Interviewer: What surface of the target does this binder cover?

Designer: The target is archaeal Ribonuclease P protein component 4. The binder, a nanobody, lies across a helical face, the neighbouring loops and part of a sheet, a surface with both charged and hydrophobic side chains.

Interviewer: The target's sequence is: MSQKLAEERIRILFEEAEKRPQYAERYLKLAEKIGMRTEISIPRDLEKKYCSECYTVLRPGDNCKVRINSKNKIVEYKCLECGNTARHGYQ

The starting nanobody is: EVQLVESGGGLVQAGGSLGLSCSASGLTARIFKSGWYRQAPGKQREFVARINYDGRTSYADTVKGRFTISRDNAKNTVYLQMNSLKPEDTAVYYCSSYDENFNEYWGQGTLVTVSS

This is the structural model for those sequences.
Amino acid sequence: MSQKLAEERIRILFEEAEKRPQYAERYLKLAEKIGMRTEISIPRDLEKKYCSECYTVLRPGDNCKVRINSKNKIVEYKCLECGNTARHGYQ
Amino acid sequence: EVQLVESGGGLVQAGGSLGLSCSASGLTARIFKSGWYRQAPGKQREFVARINYDGRTSYADTVKGRFTISRDNAKNTVYLQMNSLKPEDTAVYYCSSYDENFNEYWGQGTLVTVSS
């Protein structure tokens, strides 16, 4: 599978995970497995959409608390399902 | 059978440094992601650091800037370099790994004691 096709498949799996939260863990794990086998990273825009600990689609205001740390120019995404906090730079 | 074995623990003075390693044996599938966790006496196990298959890393707030996770895929070994150690870092440190089929493995732990 080419890396271009792999990225397309990863994006489709993220779309399906958003549409069908009950299957999200399966789709997101498959997306990561495709990335590992084809040696590509999950795209950075998709990294903030899910919890990589419990494989939940993050919906700020619902299952995810978002905090801005303006001193360090980061956004913190706390998954309320498992308590993991991810940090992403903003600009 | 898959076994993770931590090593490198010991006694170190505050402000010092210590390197931990975690070697995997018996693997039949590639390691997908690895992490370090720690448990102080009387406390719940807490996340310390993680490294994904693509080399992206994440750290707990309490260790960011002081600890560095790294990996040598050829040796199936994960490392945790701990600098600027504090007494609060005293704990049993456990490594964990997931293989490409999402089987989870844990080591038995290695004790790190930081004296003031």

How should I read your answers?

Designer: Every structure and binding effect here is a computed prediction, with no experiment behind it. Residues are numbered sequentially along each chain, not by an antibody scheme. Each trial alters the binder and is compared with the working design, the best so far.

Interviewer: What does p.Phe102Trp do in CDR3?

Designer: It is predicted to be neutral, so phenylalanine stays. Both rings rest against the target's Lys29 and Tyr55. Elsewhere, some CDR2 contacts form and others break, with no evident net benefit.

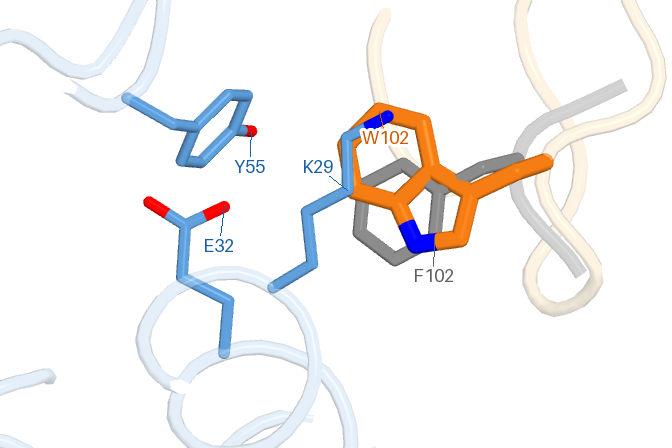
The p.Phe102Trp change beside target Lys29, Glu32 and Tyr55, with the old side chain gray, the new one orange and target residues blue. These views use one predicted model apiece and draw its polar contacts as dashes; the description keeps to bonds found in a majority of the models.

Interviewer: And p.Tyr98Arg, in the same loop?

Designer: Predicted affinity rises, and arginine joins the working design. The tyrosine has no lasting contact with the target, whereas arginine forms a salt bridge with target Glu53. That charge pair probably helps, although binder Arg30 also picks up contacts with target Met36 and Glu39.

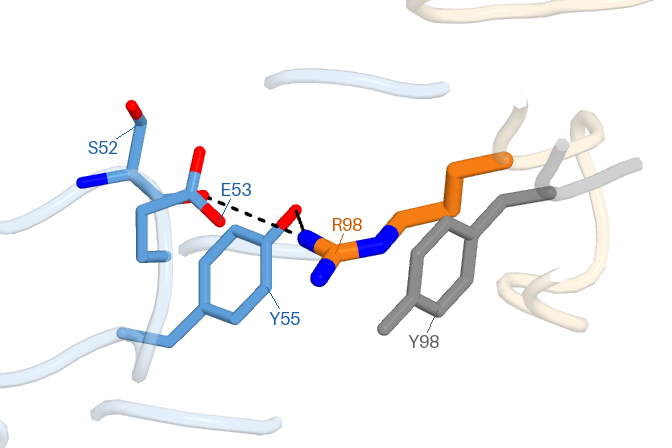
The p.Tyr98Arg change with target Ser52, Glu53 and Tyr55.

Interviewer: What about p.Asn101Asp?

Designer: Predicted binding is about the same, and asparagine stays. Its hydrogen bond to target Lys33 becomes a salt bridge. Charged groups pay more to shed water, which may cancel the added attraction.

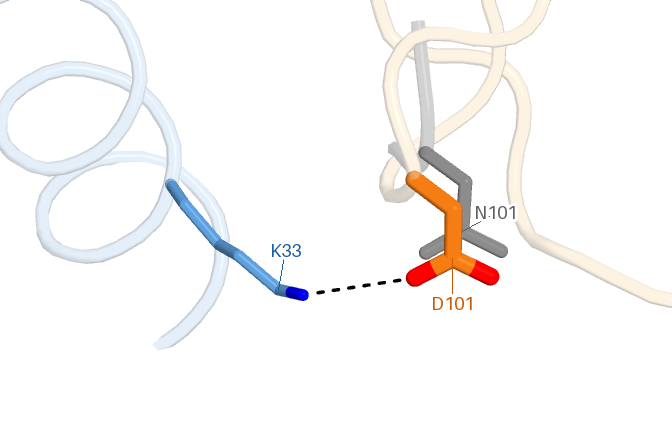
The p.Asn101Asp change with target Lys33.

Interviewer: How does p.Ile31Trp/p.Arg56Gln/p.Arg98His fare, with one change in each CDR?

Designer: It is predicted to weaken binding sharply and is set aside. In the working design, Ile31 only grazes target Met36, while Arg56 and Arg98 pair with target Glu47 and Glu53. The variant has no reliable placement on the target. Removing two positive charges is a plausible cause, but the three effects cannot be separated.

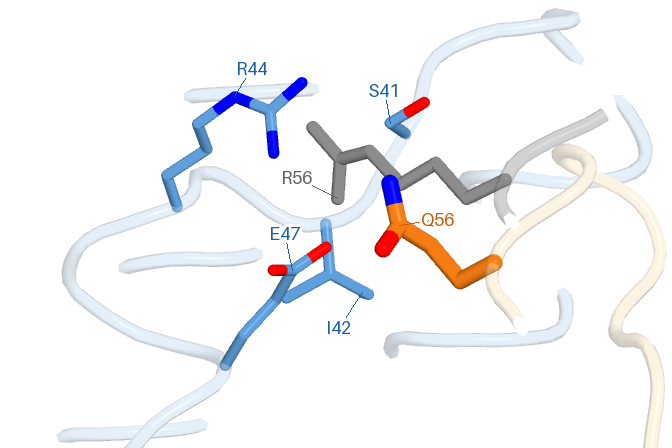
The p.Arg56Gln change with target Ser41, Ile42, Arg44 and Glu47.

Interviewer: What happens with p.Phe102Tyr?

Designer: Predicted affinity hardly moves, so phenylalanine remains. Tyrosine keeps the packing against target Lys29 and Tyr55 and adds hydrogen bonds to the target's Lys29 backbone and Glu32. These may merely replace bonds to water. All three aromatic rings seem to serve about equally.

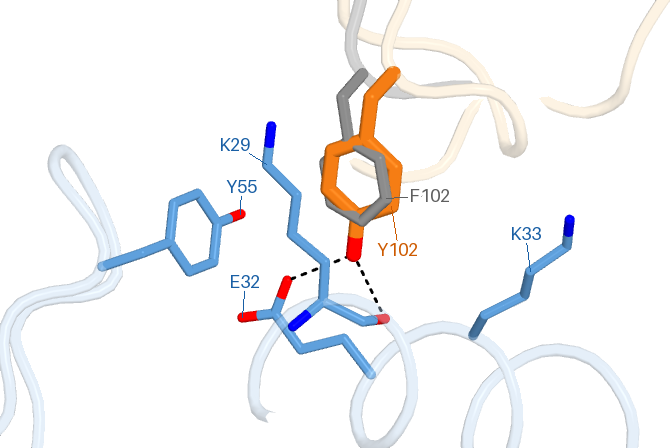
The p.Phe102Tyr change with target Lys29, Glu32, Lys33 and Tyr55.

Interviewer: Over in CDR2, what does p.Arg56Phe do?

Designer: It is expected to reduce affinity and is not kept. Although close to the target's positive Arg44, the arginine packs against it, pairs with target Glu47 and hydrogen-bonds to the target's Ile42 backbone. Phenylalanine lies against target Ala86 and His88 instead, apparently a poor exchange for those polar links.

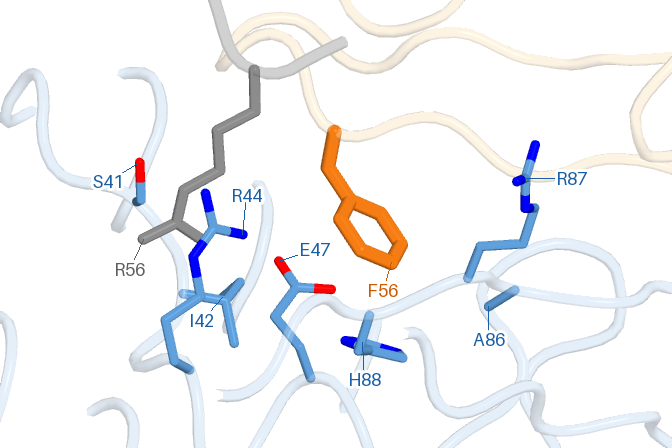
The p.Arg56Phe change with target Ile42, Arg44, Glu47, Ala86 and His88.

Interviewer: And p.Tyr53Phe, also in CDR2?

Designer: Predicted binding is weaker, so tyrosine stays. It packs against target Gly35 and Met36 and hydrogen-bonds to the target's Ile40 backbone, whereas phenylalanine keeps only the Met36 contact. Since the two differ by just a hydroxyl, that group probably anchors the ring.

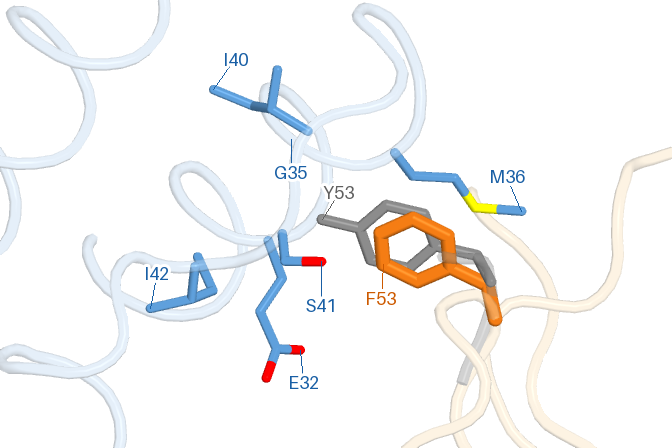
The p.Tyr53Phe change with target Gly35, Met36 and Ile40.

Interviewer: What about p.Tyr53Glu?

Designer: Predicted affinity falls steeply, and the change is dropped. The variant has no dependable bound arrangement to inspect. Glutamate lacks the ring that covers target Gly35 and Met36, and it cannot donate a hydrogen bond to a backbone carbonyl, so it likely suits this patch poorly.

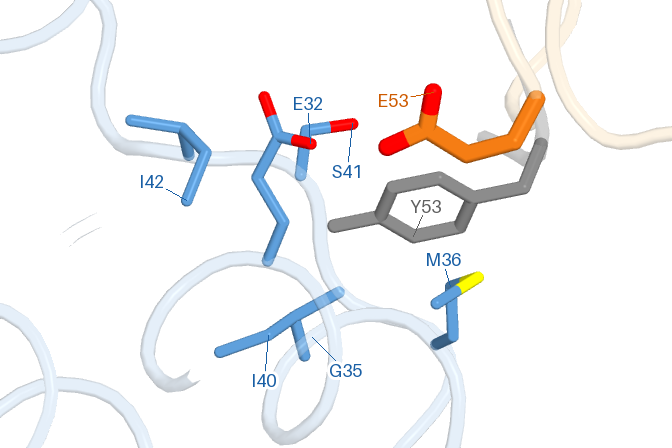
The p.Tyr53Glu change with target Glu32, Gly35, Met36 and Ile40.

Interviewer: How does p.Arg56Leu compare with the working design?

Designer: It is predicted to weaken binding, and arginine stays. The new contacts are unknown because the binder's position is uncertain. Like phenylalanine, leucine can neither pair with target Glu47 nor bond to the target's Ile42 backbone through its side chain, suggesting that hydrophobic bulk is not enough here.

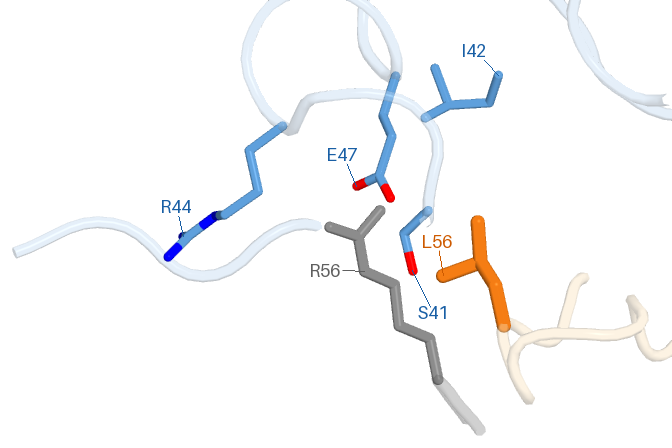
The p.Arg56Leu change with target Ile42, Arg44 and Glu47.

Interviewer: What comes of p.Arg30Phe/p.Tyr53Trp/p.Phe102Asp, across the three CDRs?

Designer: The combination is predicted to be deleterious and is not adopted. Phe30 still touches target Met36, but loses arginine's bond to that residue's backbone and its salt bridge with target Glu39. Trp53 keeps tyrosine's contacts and also reaches target Glu32 and Ile42. Asp102 pairs with target Lys29, but leaves target Tyr55 and sits near the negative target Glu25. A helpful change could be hidden among harmful ones.

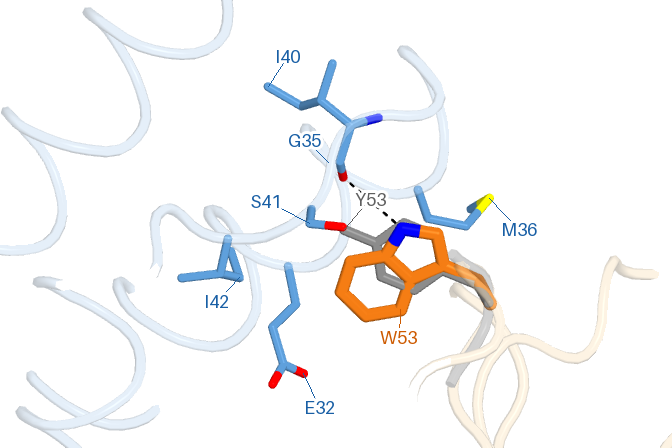
The p.Tyr53Trp change with target Glu32, Gly35, Met36, Ile40 and Ile42.

Interviewer: What does p.Phe32Leu do in CDR1?

Designer: It is predicted to strengthen binding and enters the working design. Phenylalanine packs against target Glu32 and Met36, and leucine here only against Met36. The contacts do not explain the gain, though the smaller side chain may fit more easily.

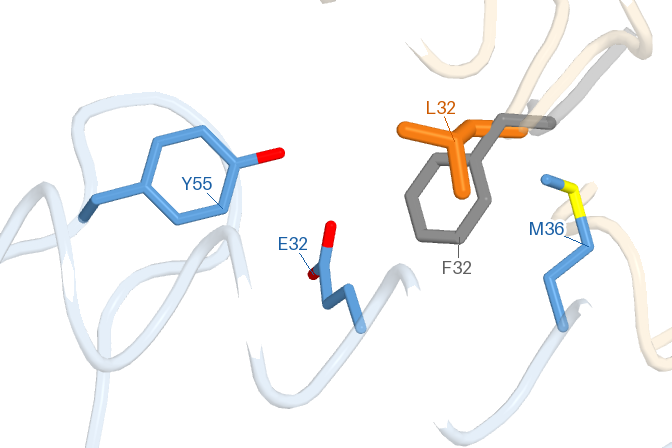
The p.Phe32Leu change with target Glu32, Met36 and Tyr55.

Interviewer: And p.Tyr53Thr?

Designer: Predicted binding is much weaker, so tyrosine remains. No trustworthy model of the complex emerges. Threonine has a hydroxyl, but is probably too short to cover target Gly35 and Met36 while reaching the target's Ile40 backbone.

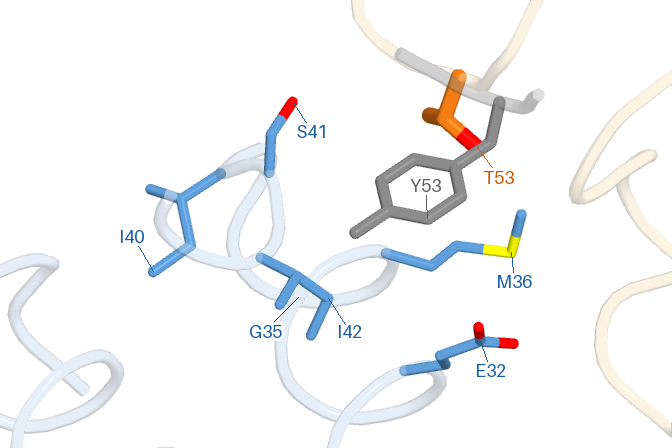
The p.Tyr53Thr change with target Gly35, Met36 and Ile40.

Interviewer: What about p.Arg50Leu, in CDR2?

Designer: Predicted affinity falls, and arginine is retained. Leucine still packs against target Glu53, but loses the salt bridge to it and a hydrogen bond to target Asn84. Arginine's charged tip therefore seems to matter.

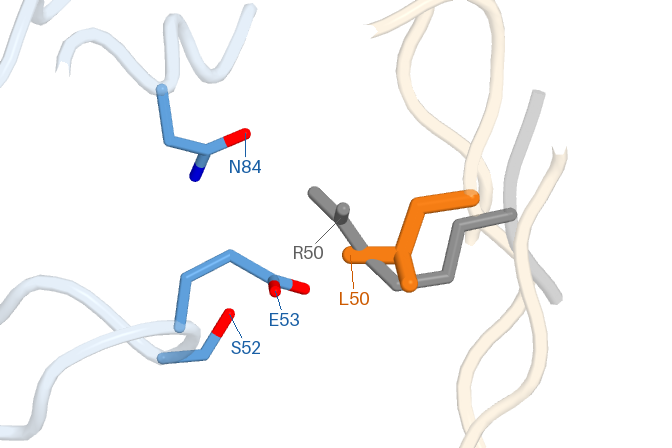
The p.Arg50Leu change with target Ser52, Glu53 and Asn84.

Interviewer: How does p.Leu32Phe/p.Tyr59Phe/p.Phe102Asn fare?

Designer: It is expected to reduce affinity greatly, and none of it is kept. Phe32 regains contact with target Glu32, position 59 in CDR2 loses its backbone hydrogen bond to target Arg87, and Asn102 touches target Lys29 but no longer Tyr55. The binder's Lys33, Arg50 and Arg98 each lose a polar link too. The disturbance is widespread and cannot be pinned on one change.

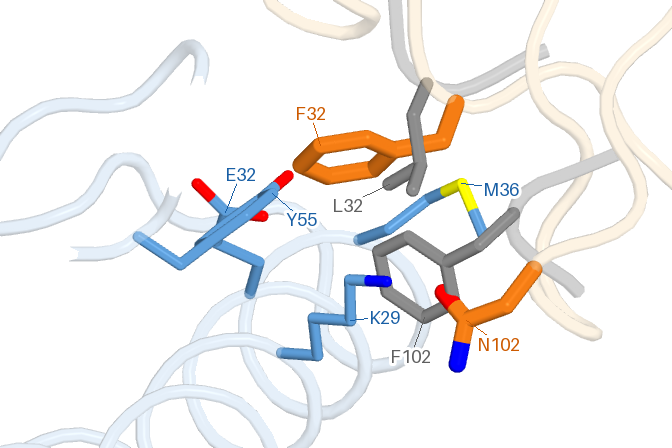
The p.Leu32Phe/p.Phe102Asn changes with target Lys29, Glu32, Met36 and Tyr55.

Interviewer: And p.Arg30Ile/p.Tyr53Phe/p.Asn101Glu?

Designer: Predicted affinity falls a long way, leaving the working design as it is. There, Arg30 lies against target Met36, Tyr53 bonds to the target's Ile40 backbone and Asn101 to target Lys33. The variant cannot be placed with confidence. Phe53 is already unfavorable alone and probably contributes, but the others' shares are unknown.

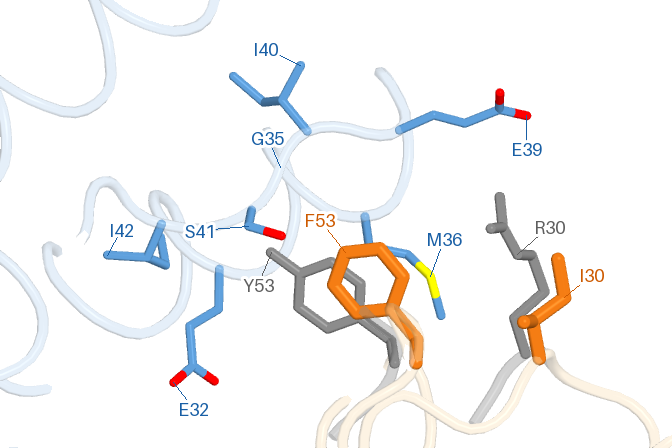
The p.Arg30Ile/p.Tyr53Phe changes with target Gly35, Met36, Glu39 and Ile40.

Interviewer: What happens with p.Arg50Tyr/p.Tyr53Phe/p.Phe102Leu?

Designer: This set is predicted to be strongly deleterious and is discarded. Again the bound arrangement is uncertain. It removes the charge that pairs position 50 with target Glu53, the hydroxyl that reaches target Ile40, and the ring against target Lys29 and Tyr55. Those losses may well compound.

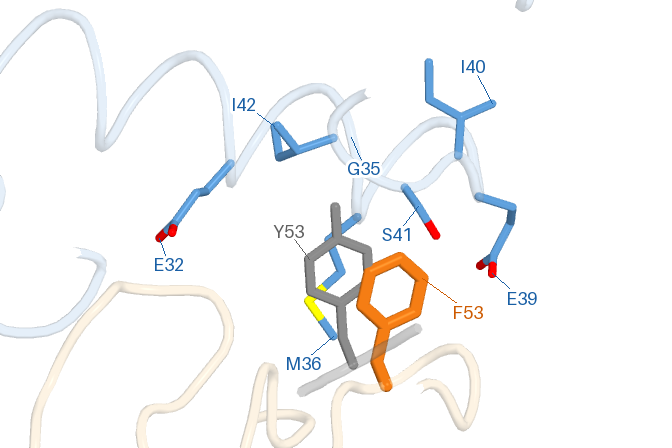
The p.Tyr53Phe change with target Gly35, Met36, Ile40 and Ile42.

Interviewer: In CDR1, what does p.Lys33Arg do?

Designer: It is expected to enhance affinity and is carried forward. Both side chains pair with target Glu32 and hydrogen-bond to the target's Ser52 backbone, so the contacts alone give no reason. Arginine's broad, flat tip may hold both partners with better geometry.

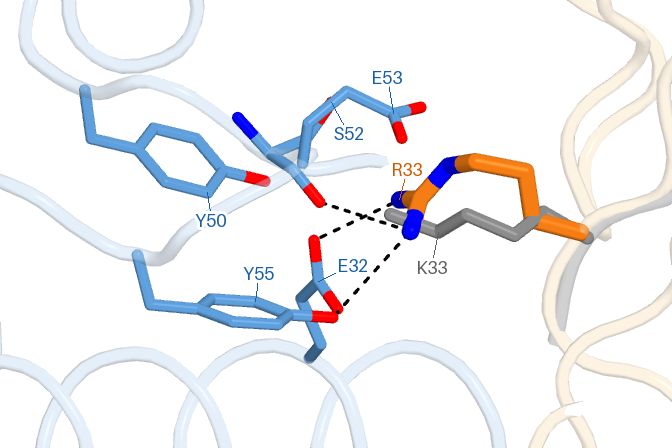
The p.Lys33Arg change with target Glu32, Ser52 and Tyr55.

Interviewer: What about p.Arg30Gly/p.Tyr53Trp/p.Ser58Asp?

Designer: Predicted binding is stronger, and all three enter the working design. Gly30 only brushes target Met36, giving up arginine's bonds to it and to target Glu39. Trp53 keeps tyrosine's contacts, extends to target Glu32 and Ile42, and adds a hydrogen bond to the target's Gly35 backbone. In CDR2, Ser58 has no stable partner, whereas Asp58 forms a salt bridge and a hydrogen bond with target Arg87. Elsewhere, binder Arg98 settles against target Tyr55, while binder Asp61 stops packing against Arg87 and binder Asn101 loses its bond to target Lys33. The larger ring and new charge pair are plausible contributors, but neither is tested alone.

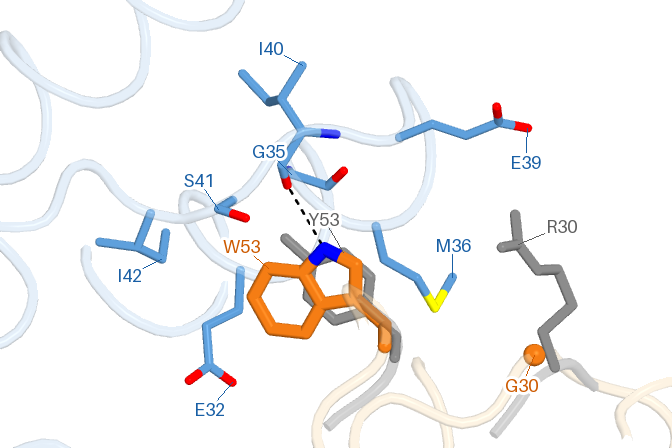
The p.Arg30Gly/p.Tyr53Trp changes with target Glu32, Gly35, Met36, Glu39, Ile40 and Ile42.

Interviewer: And p.Phe102Asp by itself?

Designer: It is predicted to weaken binding severely, so phenylalanine stays. The ring now lies against target Lys29, Lys33 and Tyr55. Aspartate keeps only Lys29, with a salt bridge, and approaches the like-charged target Glu25. Binder Trp53 also loses its bond to target Gly35, and binder Arg98 its packing against Tyr55. A charge pair apparently cannot replace the ring, which may also explain the earlier combination containing Asp102.

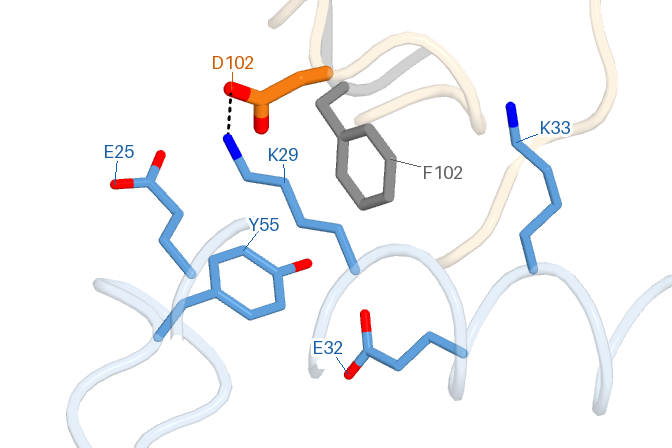
The p.Phe102Asp change with target Glu25, Lys29, Lys33 and Tyr55.

Interviewer: Which design comes out best overall?

Designer: The one carrying p.Arg30Gly/p.Phe32Leu/p.Lys33Arg/p.Tyr53Trp/p.Ser58Asp/p.Tyr98Arg. Its predicted binding is far stronger than the starting nanobody's, and its interface is modelled with confidence.

Its sequence is: EVQLVESGGGLVQAGGSLGLSCSASGLTAGILRSGWYRQAPGKQREFVARINWDGRTDYADTVKGRFTISRDNAKNTVYLQMNSLKPEDTAVYYCSSRDENFNEYWGQGTLVTVSS

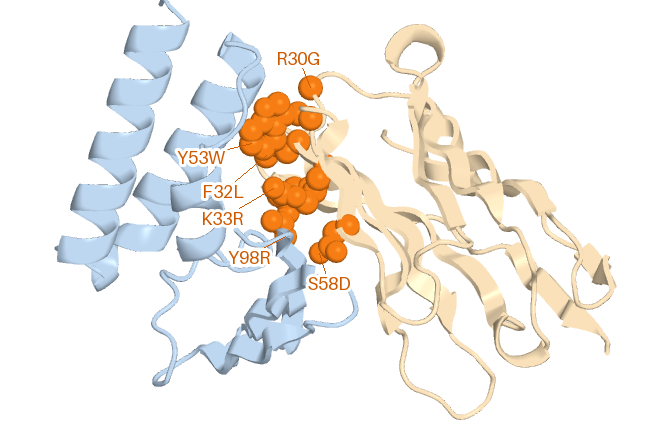
The whole final complex, with the target pale blue, the binder pale orange and the side chains that differ from the start as orange spheres.

Interviewer: So what does this target want from a binder?

Designer: The predictions favor two aromatic anchors among well-matched charges. Binder position 53 does best with a large ring that can donate a hydrogen bond, tyrosine or tryptophan, covering target Gly35 and Met36 and reaching the target's Ile40 backbone. Position 102 accepts phenylalanine, tyrosine or tryptophan against target Lys29 and Tyr55. At position 32, leucine is preferred to phenylalanine beside target Met36.

Around these, the predictions favor binder arginines facing the target's glutamates: position 33 for Glu32, positions 50 and 98 for Glu53, and position 56 for Glu47. The best design also meets target Arg87 with aspartates at 58 and 61, though their separate worth is untested.

What the predictions disfavor is a hydrophobic replacement for binder Arg50 or Arg56, phenylalanine, threonine or glutamate at 53, and aspartate at 102. Extra polar links at 101 or 102 bring no predicted gain, and are a poor trade when they cost an aromatic ring.